# Minibinder variants against a Pseudoalteromonas DUF2846 protein

The binder covers a surface of strands rich in tyrosine and basic residues, bordered by loops and short helices, on a DUF2846 domain-containing protein from Pseudoalteromonas. It is 65 residues long and meets this surface mainly through its second helix and the preceding loop.

Target sequence: MTKHLITLLLLCNLFACAMSPFNNDIKQGHFRIENTSYDNNQGRKEYVYLMCHKHKPATWVTARQYPAGKHNIWVKATYQEANNHNSYQVAFANFNLTLPAGGNYQLAHTIHDESISIWLQDINTLSAKSEVITAKLTRNNIANSTKLINQCKQGTV

Starting binder sequence: SKEAQIRAKIALIEALQAKIAALKAGNEPDGDDGERNANSGEPQIMEAIVQIRQLIEEIKKLEAQ

Computed backbone of the complex, before any changes:
Amino acid sequence: MTKHLITLLLLCNLFACAMSPFNNDIKQGHFRIENTSYDNNQGRKEYVYLMCHKHKPATWVTARQYPAGKHNIWVKATYQEANNHNSYQVAFANFNLTLPAGGNYQLAHTIHDESISIWLQDINTLSAKSEVITAKLTRNNIANSTKLINQCKQGTV
Amino acid sequence: SKEAQIRAKIALIEALQAKIAALKAGNEPDGDDGERNANSGEPQIMEAIVQIRQLIEEIKKLEAQ
Repeated sequence: MTKHLITLLLLCNLFACAMSPFNNDIKQGHFRIENTSYDNNQGRKEYVYLMCHKHKPATWVTARQYPAGKHNIWVKATYQEANNHNSYQVAFANFNLTLPAGGNYQLAHTIHDESISIWLQDINTLSAKSEVITAKLTRNNIANSTKLINQCKQGTV
Repeated sequence: SKEAQIRAKIALIEALQAKIAALKAGNEPDGDDGERNANSGEPQIMEAIVQIRQLIEEIKKLEAQ
């Protein structure tokens, strides 16, 4: 008697889960991109993230989701050392990608000398889903912030 | 004028200080729906600190003119 009631409740819960987004669940017709961070545990922190969201500059968050299809995406990278504000550097990369629904991706990076290489990869298989873009890390500049705000207005995210 | 430029830069510093306080409190501006963790907002805090230091240097240069 109780087994059929439990089974019906489980089926209802499955419908509710399929119709509502949870933290790591991917919305129907969407893909997910996970931003990244790195801490060498000696004060060096590196962040790589989607620069724009809703056509405005975005904060770093763990992940965001967007409708499948063609996207023009700006990516921002930051490098910093604790207690050394003169160490703060930024780089930018622009990707033009077509991404399928259900894809779960992450931004990946490596730093070499004064440059950062950035690409998108499948979070589980690590296979590349974009070209690798290499950009120079440079010190942040207030005047460049206005230009980047305008770039977010023109991007797809 | 020099005085107007300095006042504008001071207003920007105050806005950046308020931004840092909001980020440290975990406030999400404008209904940001991203997945978050303990590191959310950290690169923005560092950027704001760097911008404040740059504005202070600009004020010092203006005062020296």

All structures and effects come from comparing computed models, not from measurements. Each candidate is made by editing the current lead, the best binder so far, and its edits carry forward only if it becomes the lead.

## Helix 2 and the preceding loop

Glutamine 51 to phenylalanine, compared with the starting binder, produces tighter predicted binding. In helix 2, the glutamine rests only on target Ile142, whereas the ring also reaches Asn140, Asn141 and Ser145. This broader coverage probably outweighs the lost contact between binder Leu55 and target Ile142. The candidate becomes the lead.

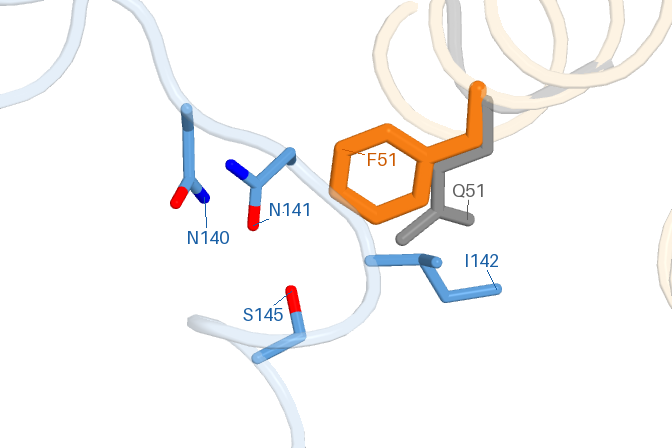
Glutamine 51 to phenylalanine, with the old side chain gray, the new one orange, and target Asn140, Asn141, Ile142 and Ser145 blue. Here and below, any dashes link polar atoms that lie close in one sampled model; the text goes by what most predictions agree on, which may be fewer bonds.

Taken together, glutamate 35 to threonine and glutamine 44 to threonine appear to strongly disfavor predicted binding. In the lead, loop residue Glu35 forms a salt bridge with target Arg32, and helix residue Gln44 hydrogen-bonds to target Tyr49. Short, neutral threonines may reach neither partner, but the candidate cannot be placed reliably.

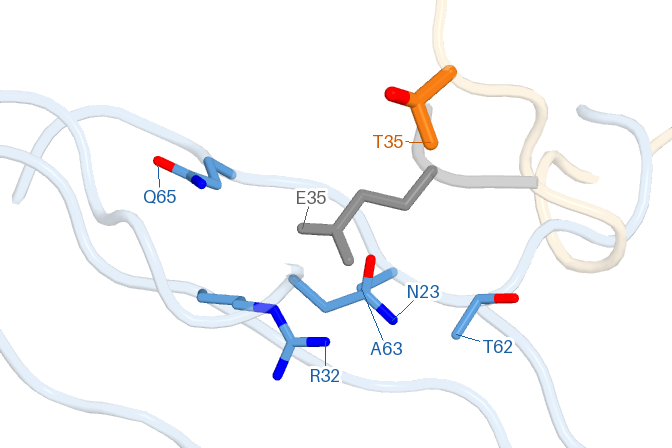
Glutamate 35 to threonine, overlaid on the lead's pose near target Arg32, Thr62 and Ala63.

With serine 40 to glutamate and phenylalanine 51 to glutamine, modelled engagement falls far below the current lead's. Position 51 retreats to target Ile142 alone, and binder Gln44 loses its bond to target Tyr49. Loop position 40 only grazes the target either way, though its new charge may contribute.

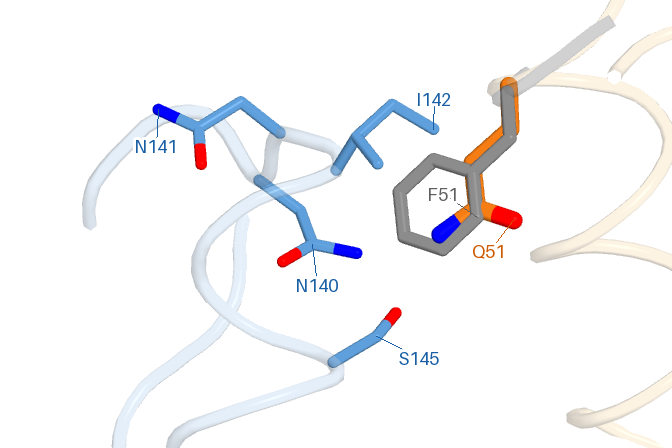
Phenylalanine 51 to glutamine beside target Asn140, Asn141, Ile142 and Ser145.

The candidate with glutamine 44 to serine and arginine 53 to tyrosine shows better predicted binding and becomes the lead. Serine gives up hydrogen bonds to target Tyr49 and Trp60, while neighboring binder Pro43 gains contact with target Tyr49 and Thr78. Tyrosine lies against target His85 without arginine's hydrogen bond. Ring against ring may be favorable, but this pair isolates neither edit.

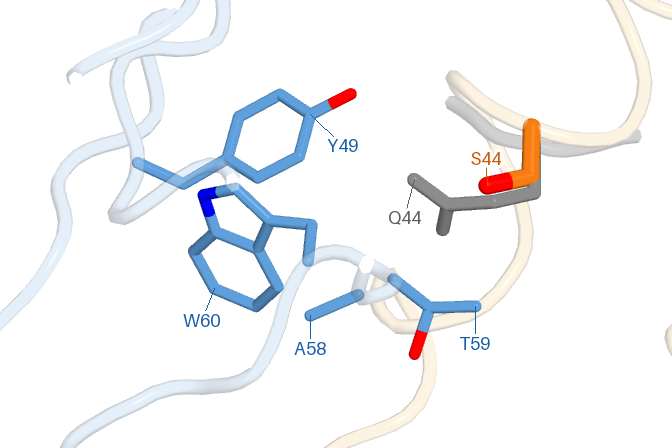
Glutamine 44 to serine near target Tyr49, Thr59 and Trp60.

In this binder, asparagine 37 to serine with isoleucine 49 to asparagine boosts predicted binding, and both edits carry forward. Loop position 37 trades packing against target Trp60 for a hydrogen bond to Thr62, which may suit a small hydroxyl. Helix position 49 stays peripheral to target His85, and its share is unclear.

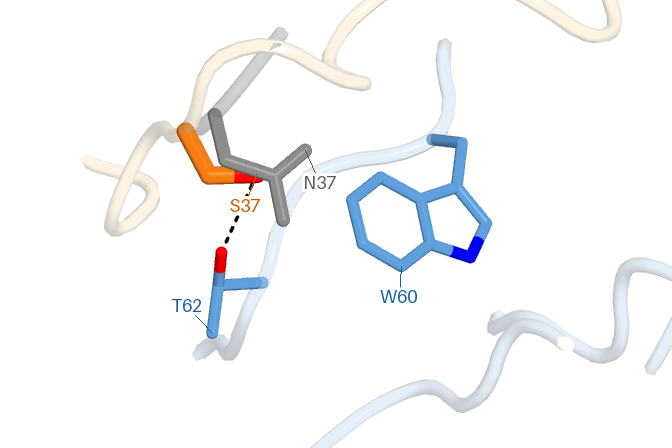
Asparagine 37 to serine near target Trp60 and Thr62.

## The helix face and the acidic side chains

Asparagine 49 to threonine with valine 50 to alanine produces looser predicted binding than the current lead. In helix 2, Val50 spans target His85 and Tyr88, but alanine reaches only Tyr88, and Thr49 finds no lasting partner. The binder loop also loses hydrogen bonds to target Trp60 and Thr62.

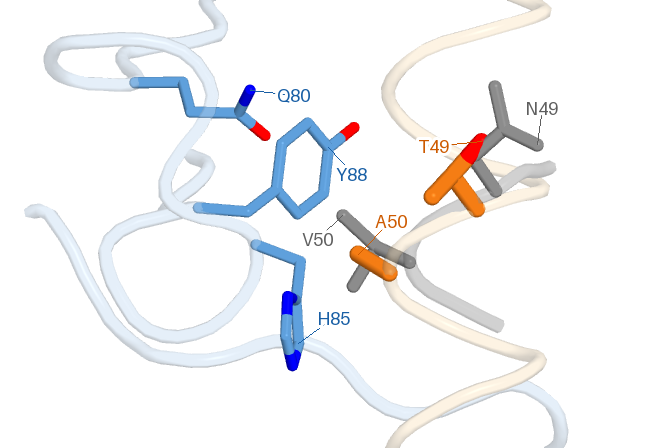
Valine 50 to alanine and asparagine 49 to threonine near target Gln80, His85 and Tyr88.

Together, serine 37 to lysine and glutamate 42 to tyrosine appear highly unfavorable to modelled binding. The lead's Ser37 bonds to target Thr62, while Glu42, early in helix 2, pairs with target Lys45 and bonds to Tyr47. No dependable pose emerges, but a more positive binder plausibly suits this basic surface poorly.

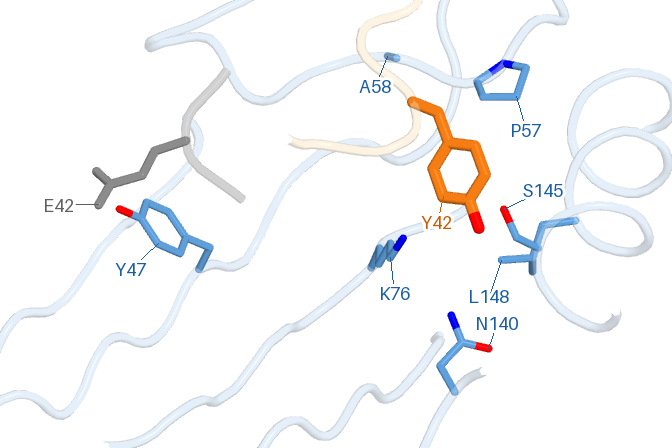
Glutamate 42 to tyrosine, overlaid on the lead's pose with target Tyr47, Pro57 and Lys76.

After glutamate 42 to leucine and phenylalanine 51 to aspartate, predicted engagement is greatly reduced. Leucine cannot keep the salt bridge to target Lys45 or the hydrogen bond to Tyr47. Aspartate touches only target Ile142, placing a charge against a nonpolar side chain. Either loss could matter.

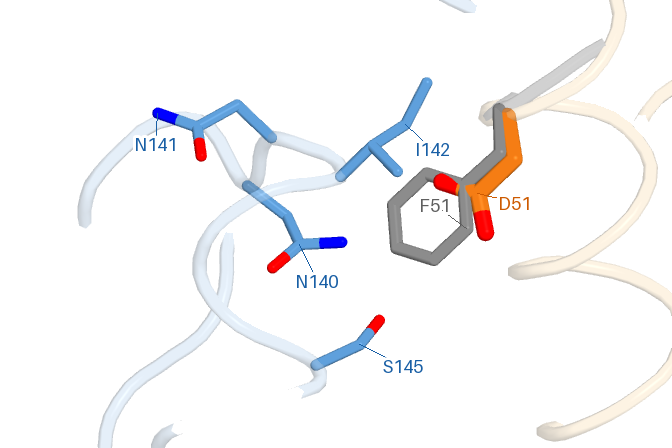
Phenylalanine 51 to aspartate beside target Asn140, Asn141, Ile142 and Ser145.

The candidate with aspartate 32 to serine and phenylalanine 51 to isoleucine shows much poorer predicted binding. It removes both a loop charge that pairs with target Arg64 and the ring covering the target's Ile142 patch. Its placement is too uncertain to reveal what replaces those contacts.

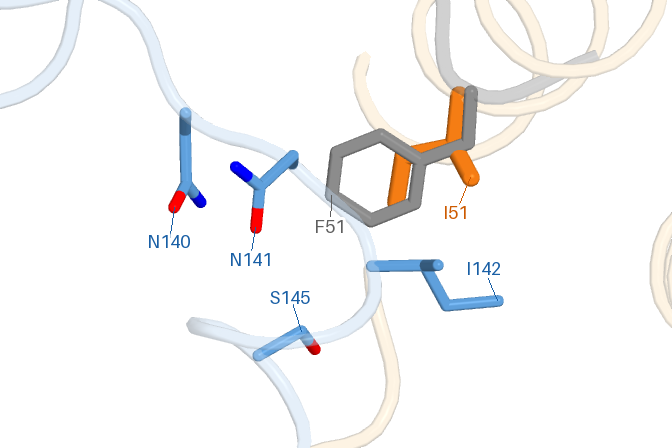
Phenylalanine 51 to isoleucine, overlaid on the lead's pose near target Asn141 and Ile142.

Valine 50 to serine reduces predicted binding. The small, polar serine keeps target Tyr88 but loses His85, and the binder loop's bonds to target Trp60 and Thr62 disappear. Valine's nonpolar bulk may help seat the wider interface.

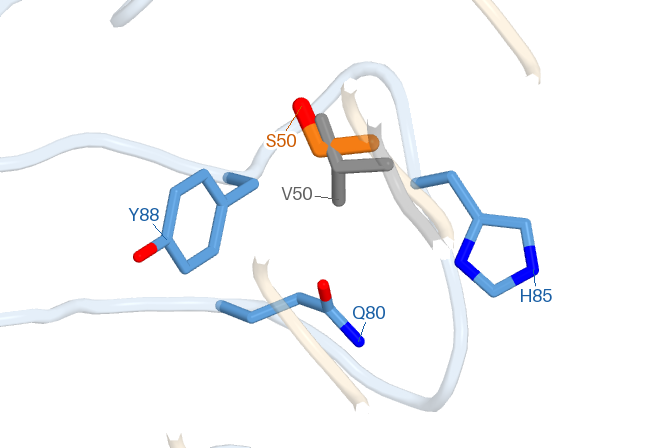
Valine 50 to serine near target Gln80, His85 and Tyr88.

## The target's strand edge and adjoining loop

Glutamate 35 to tyrosine with tyrosine 53 to leucine produces looser modelled binding than the current lead. Tyr35 keeps the backbone pairing with target Thr62 and Ala63 and gains Phe22, but forfeits the salt bridge to Arg32. Leu53 still meets target His85, so the cost may lie in the lost charge, the lost ring or both.

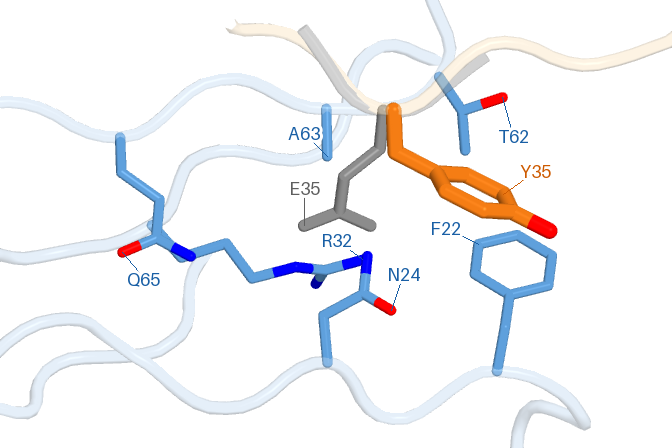
Glutamate 35 to tyrosine near target Phe22, Arg32, Thr62 and Ala63.

Taken on its own, serine 44 to glutamine appears binding-neutral in the prediction and is not kept. The longer amide bonds to target Tyr49 and the backbone of Ala58 and Trp60, yet these contacts bring no evident gain. This suggests that Tyr53 drove the earlier improvement it shared with Ser44.

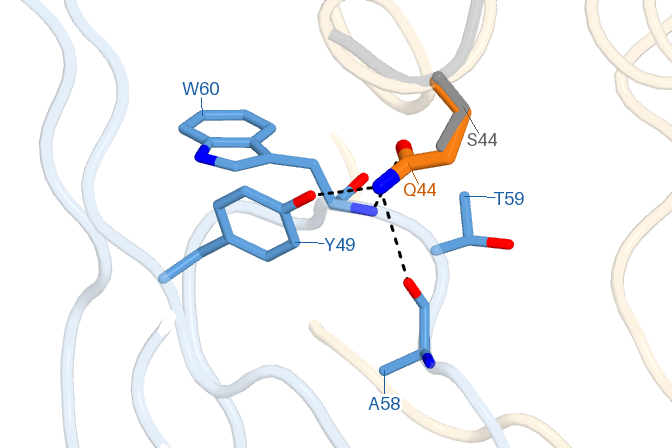
Serine 44 to glutamine near target Tyr49, Ala58 and Trp60.

With leucine 12 to valine and aspartate 32 to glutamate, predicted engagement is comparable to the current lead's, and the lead stays. In helix 1, the shorter valine only brushes target Ile142, while loop position 32 loses its salt bridge to target Arg64. Neither original contact seems essential.

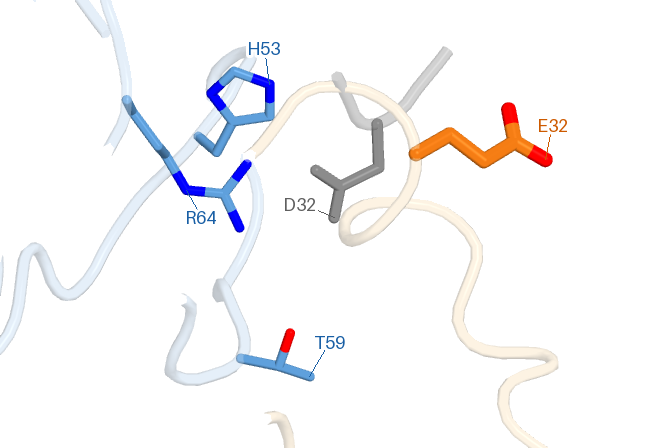
Aspartate 32 to glutamate near target His53, Thr59 and Arg64.

## The middle of helix 2

The candidate with phenylalanine 51 to methionine and tyrosine 53 to arginine shows poorer predicted binding. Flexible methionine retains only target Ile142 from the ring's patch. Arginine regains a hydrogen bond to target His85, apparently too little to make up for removing both rings.

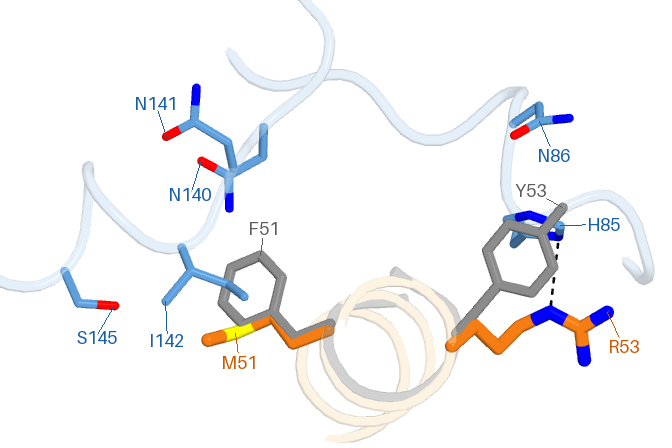
Phenylalanine 51 to methionine and tyrosine 53 to arginine near target Ile142 and His85.

Glutamate 47 to phenylalanine sharply reduces predicted binding. Glutamate forms a salt bridge with target Lys76 and hydrogen bonds with Tyr88 and Asn140. The ring instead lies against target Tyr47, Tyr49, Trp60 and Thr78, and binder Glu42 loses its bridge to target Lys45. Added packing seems unable to replace this polar network.

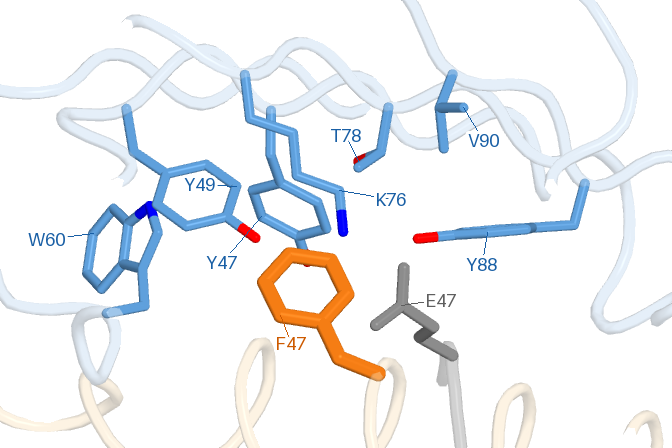
Glutamate 47 to phenylalanine among target Tyr47, Tyr49, Trp60, Lys76 and Tyr88.

Valine 50 to alanine, compared with the current lead, produces looser predicted binding. Like serine, alanine loses target His85, and the same loop hydrogen bonds vanish. The edit is therefore costly without Thr49, and reduced size is the likely common cause.

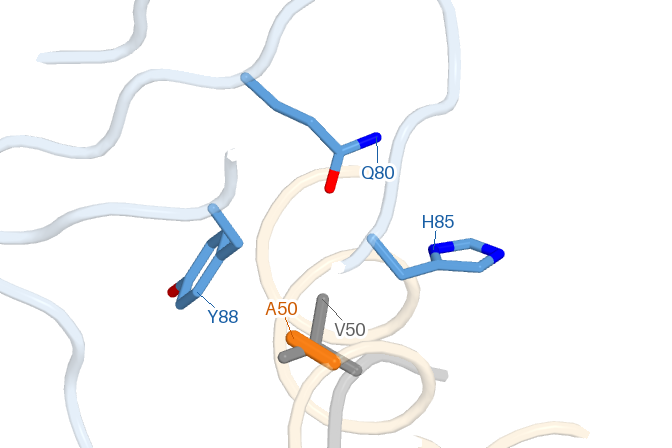
Valine 50 to alanine near target Gln80, His85 and Tyr88.

## The surface around target Trp60

Together, glutamate 28 to phenylalanine and serine 44 to glutamine appear to favor predicted binding, and the candidate becomes the lead. Loop residue Glu28 has no stable partner, whereas phenylalanine settles on target Thr59 and Val61. Binder Asp30 gains bonds to target Thr59, Gln44 restores its hydrogen bonds, and binder Asp32 loses its salt bridge. Because Gln44 alone is neutral, the ring probably supplies the gain, perhaps with the glutamine's help.

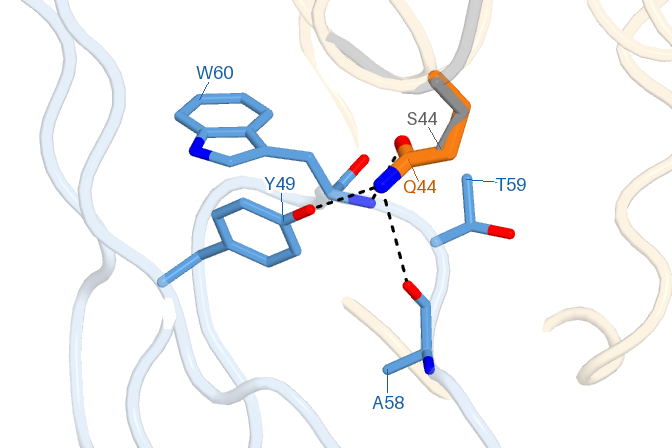
Serine 44 to glutamine beside target Tyr49, Ala58, Thr59 and Trp60.

With serine 40 to glutamate and asparagine 49 to isoleucine, modelled engagement is reduced relative to the current lead. Neither position makes much contact before or after, so direct contacts do not explain the result. Elsewhere, binder Phe28 loses target Val61 and binder Asp30 loses target Ala58, suggesting a shifted loop.

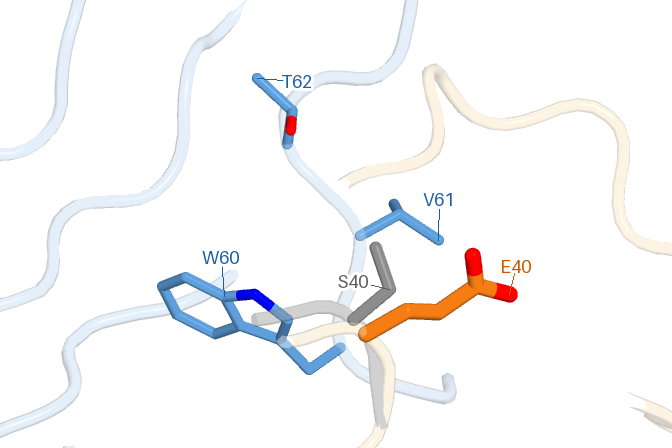
Serine 40 to glutamate near target Trp60, Val61 and Thr62.

## The whole interface

The best design overall differs from the start by Phe28, Ser37, Asn49, Phe51 and Tyr53. Its predicted binding is far better, and its interface is modelled with confidence.

Final binder sequence: SKEAQIRAKIALIEALQAKIAALKAGNFPDGDDGERSANSGEPQIMEANVFIYQLIEEIKKLEAQ

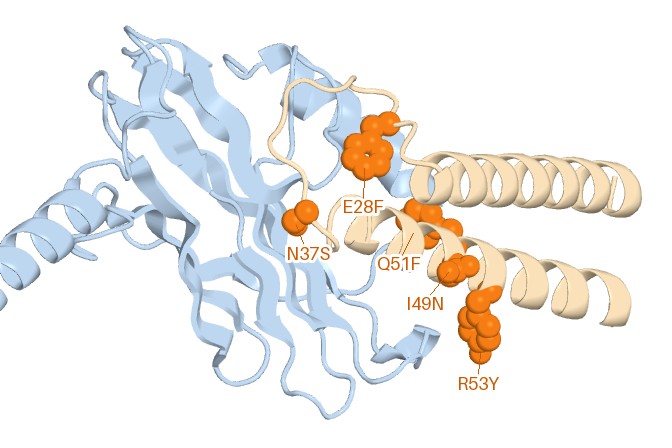
The final complex, with the target pale blue, the binder pale orange and side chains that differ from the start as orange spheres.

The predictions favor a binder that combines acidic anchors with aromatic packing. Binder Glu47, facing target Lys76, is the clearest anchor. Paired edits also support Glu35, facing target Arg32, and Glu42, although the latter retains only its packing on target Tyr47 in the final model.

For packing, the models prefer phenylalanine at 51 over the target's Ile142 patch and valine at 50 across target His85 and Tyr88. Less directly, they support tyrosine at 53 against target His85 and phenylalanine at 28 on target Thr59 and Val61. Binder Ser37 and Asn49 are supported as a pair, and position 44 accepts serine or glutamine.

The predictions disfavor shrinking position 50, removing the ring at 51 and trading the acidic anchors for uncharged side chains, even where new contacts appear. Glutamate at 40 is also suspect, though it is never tested alone.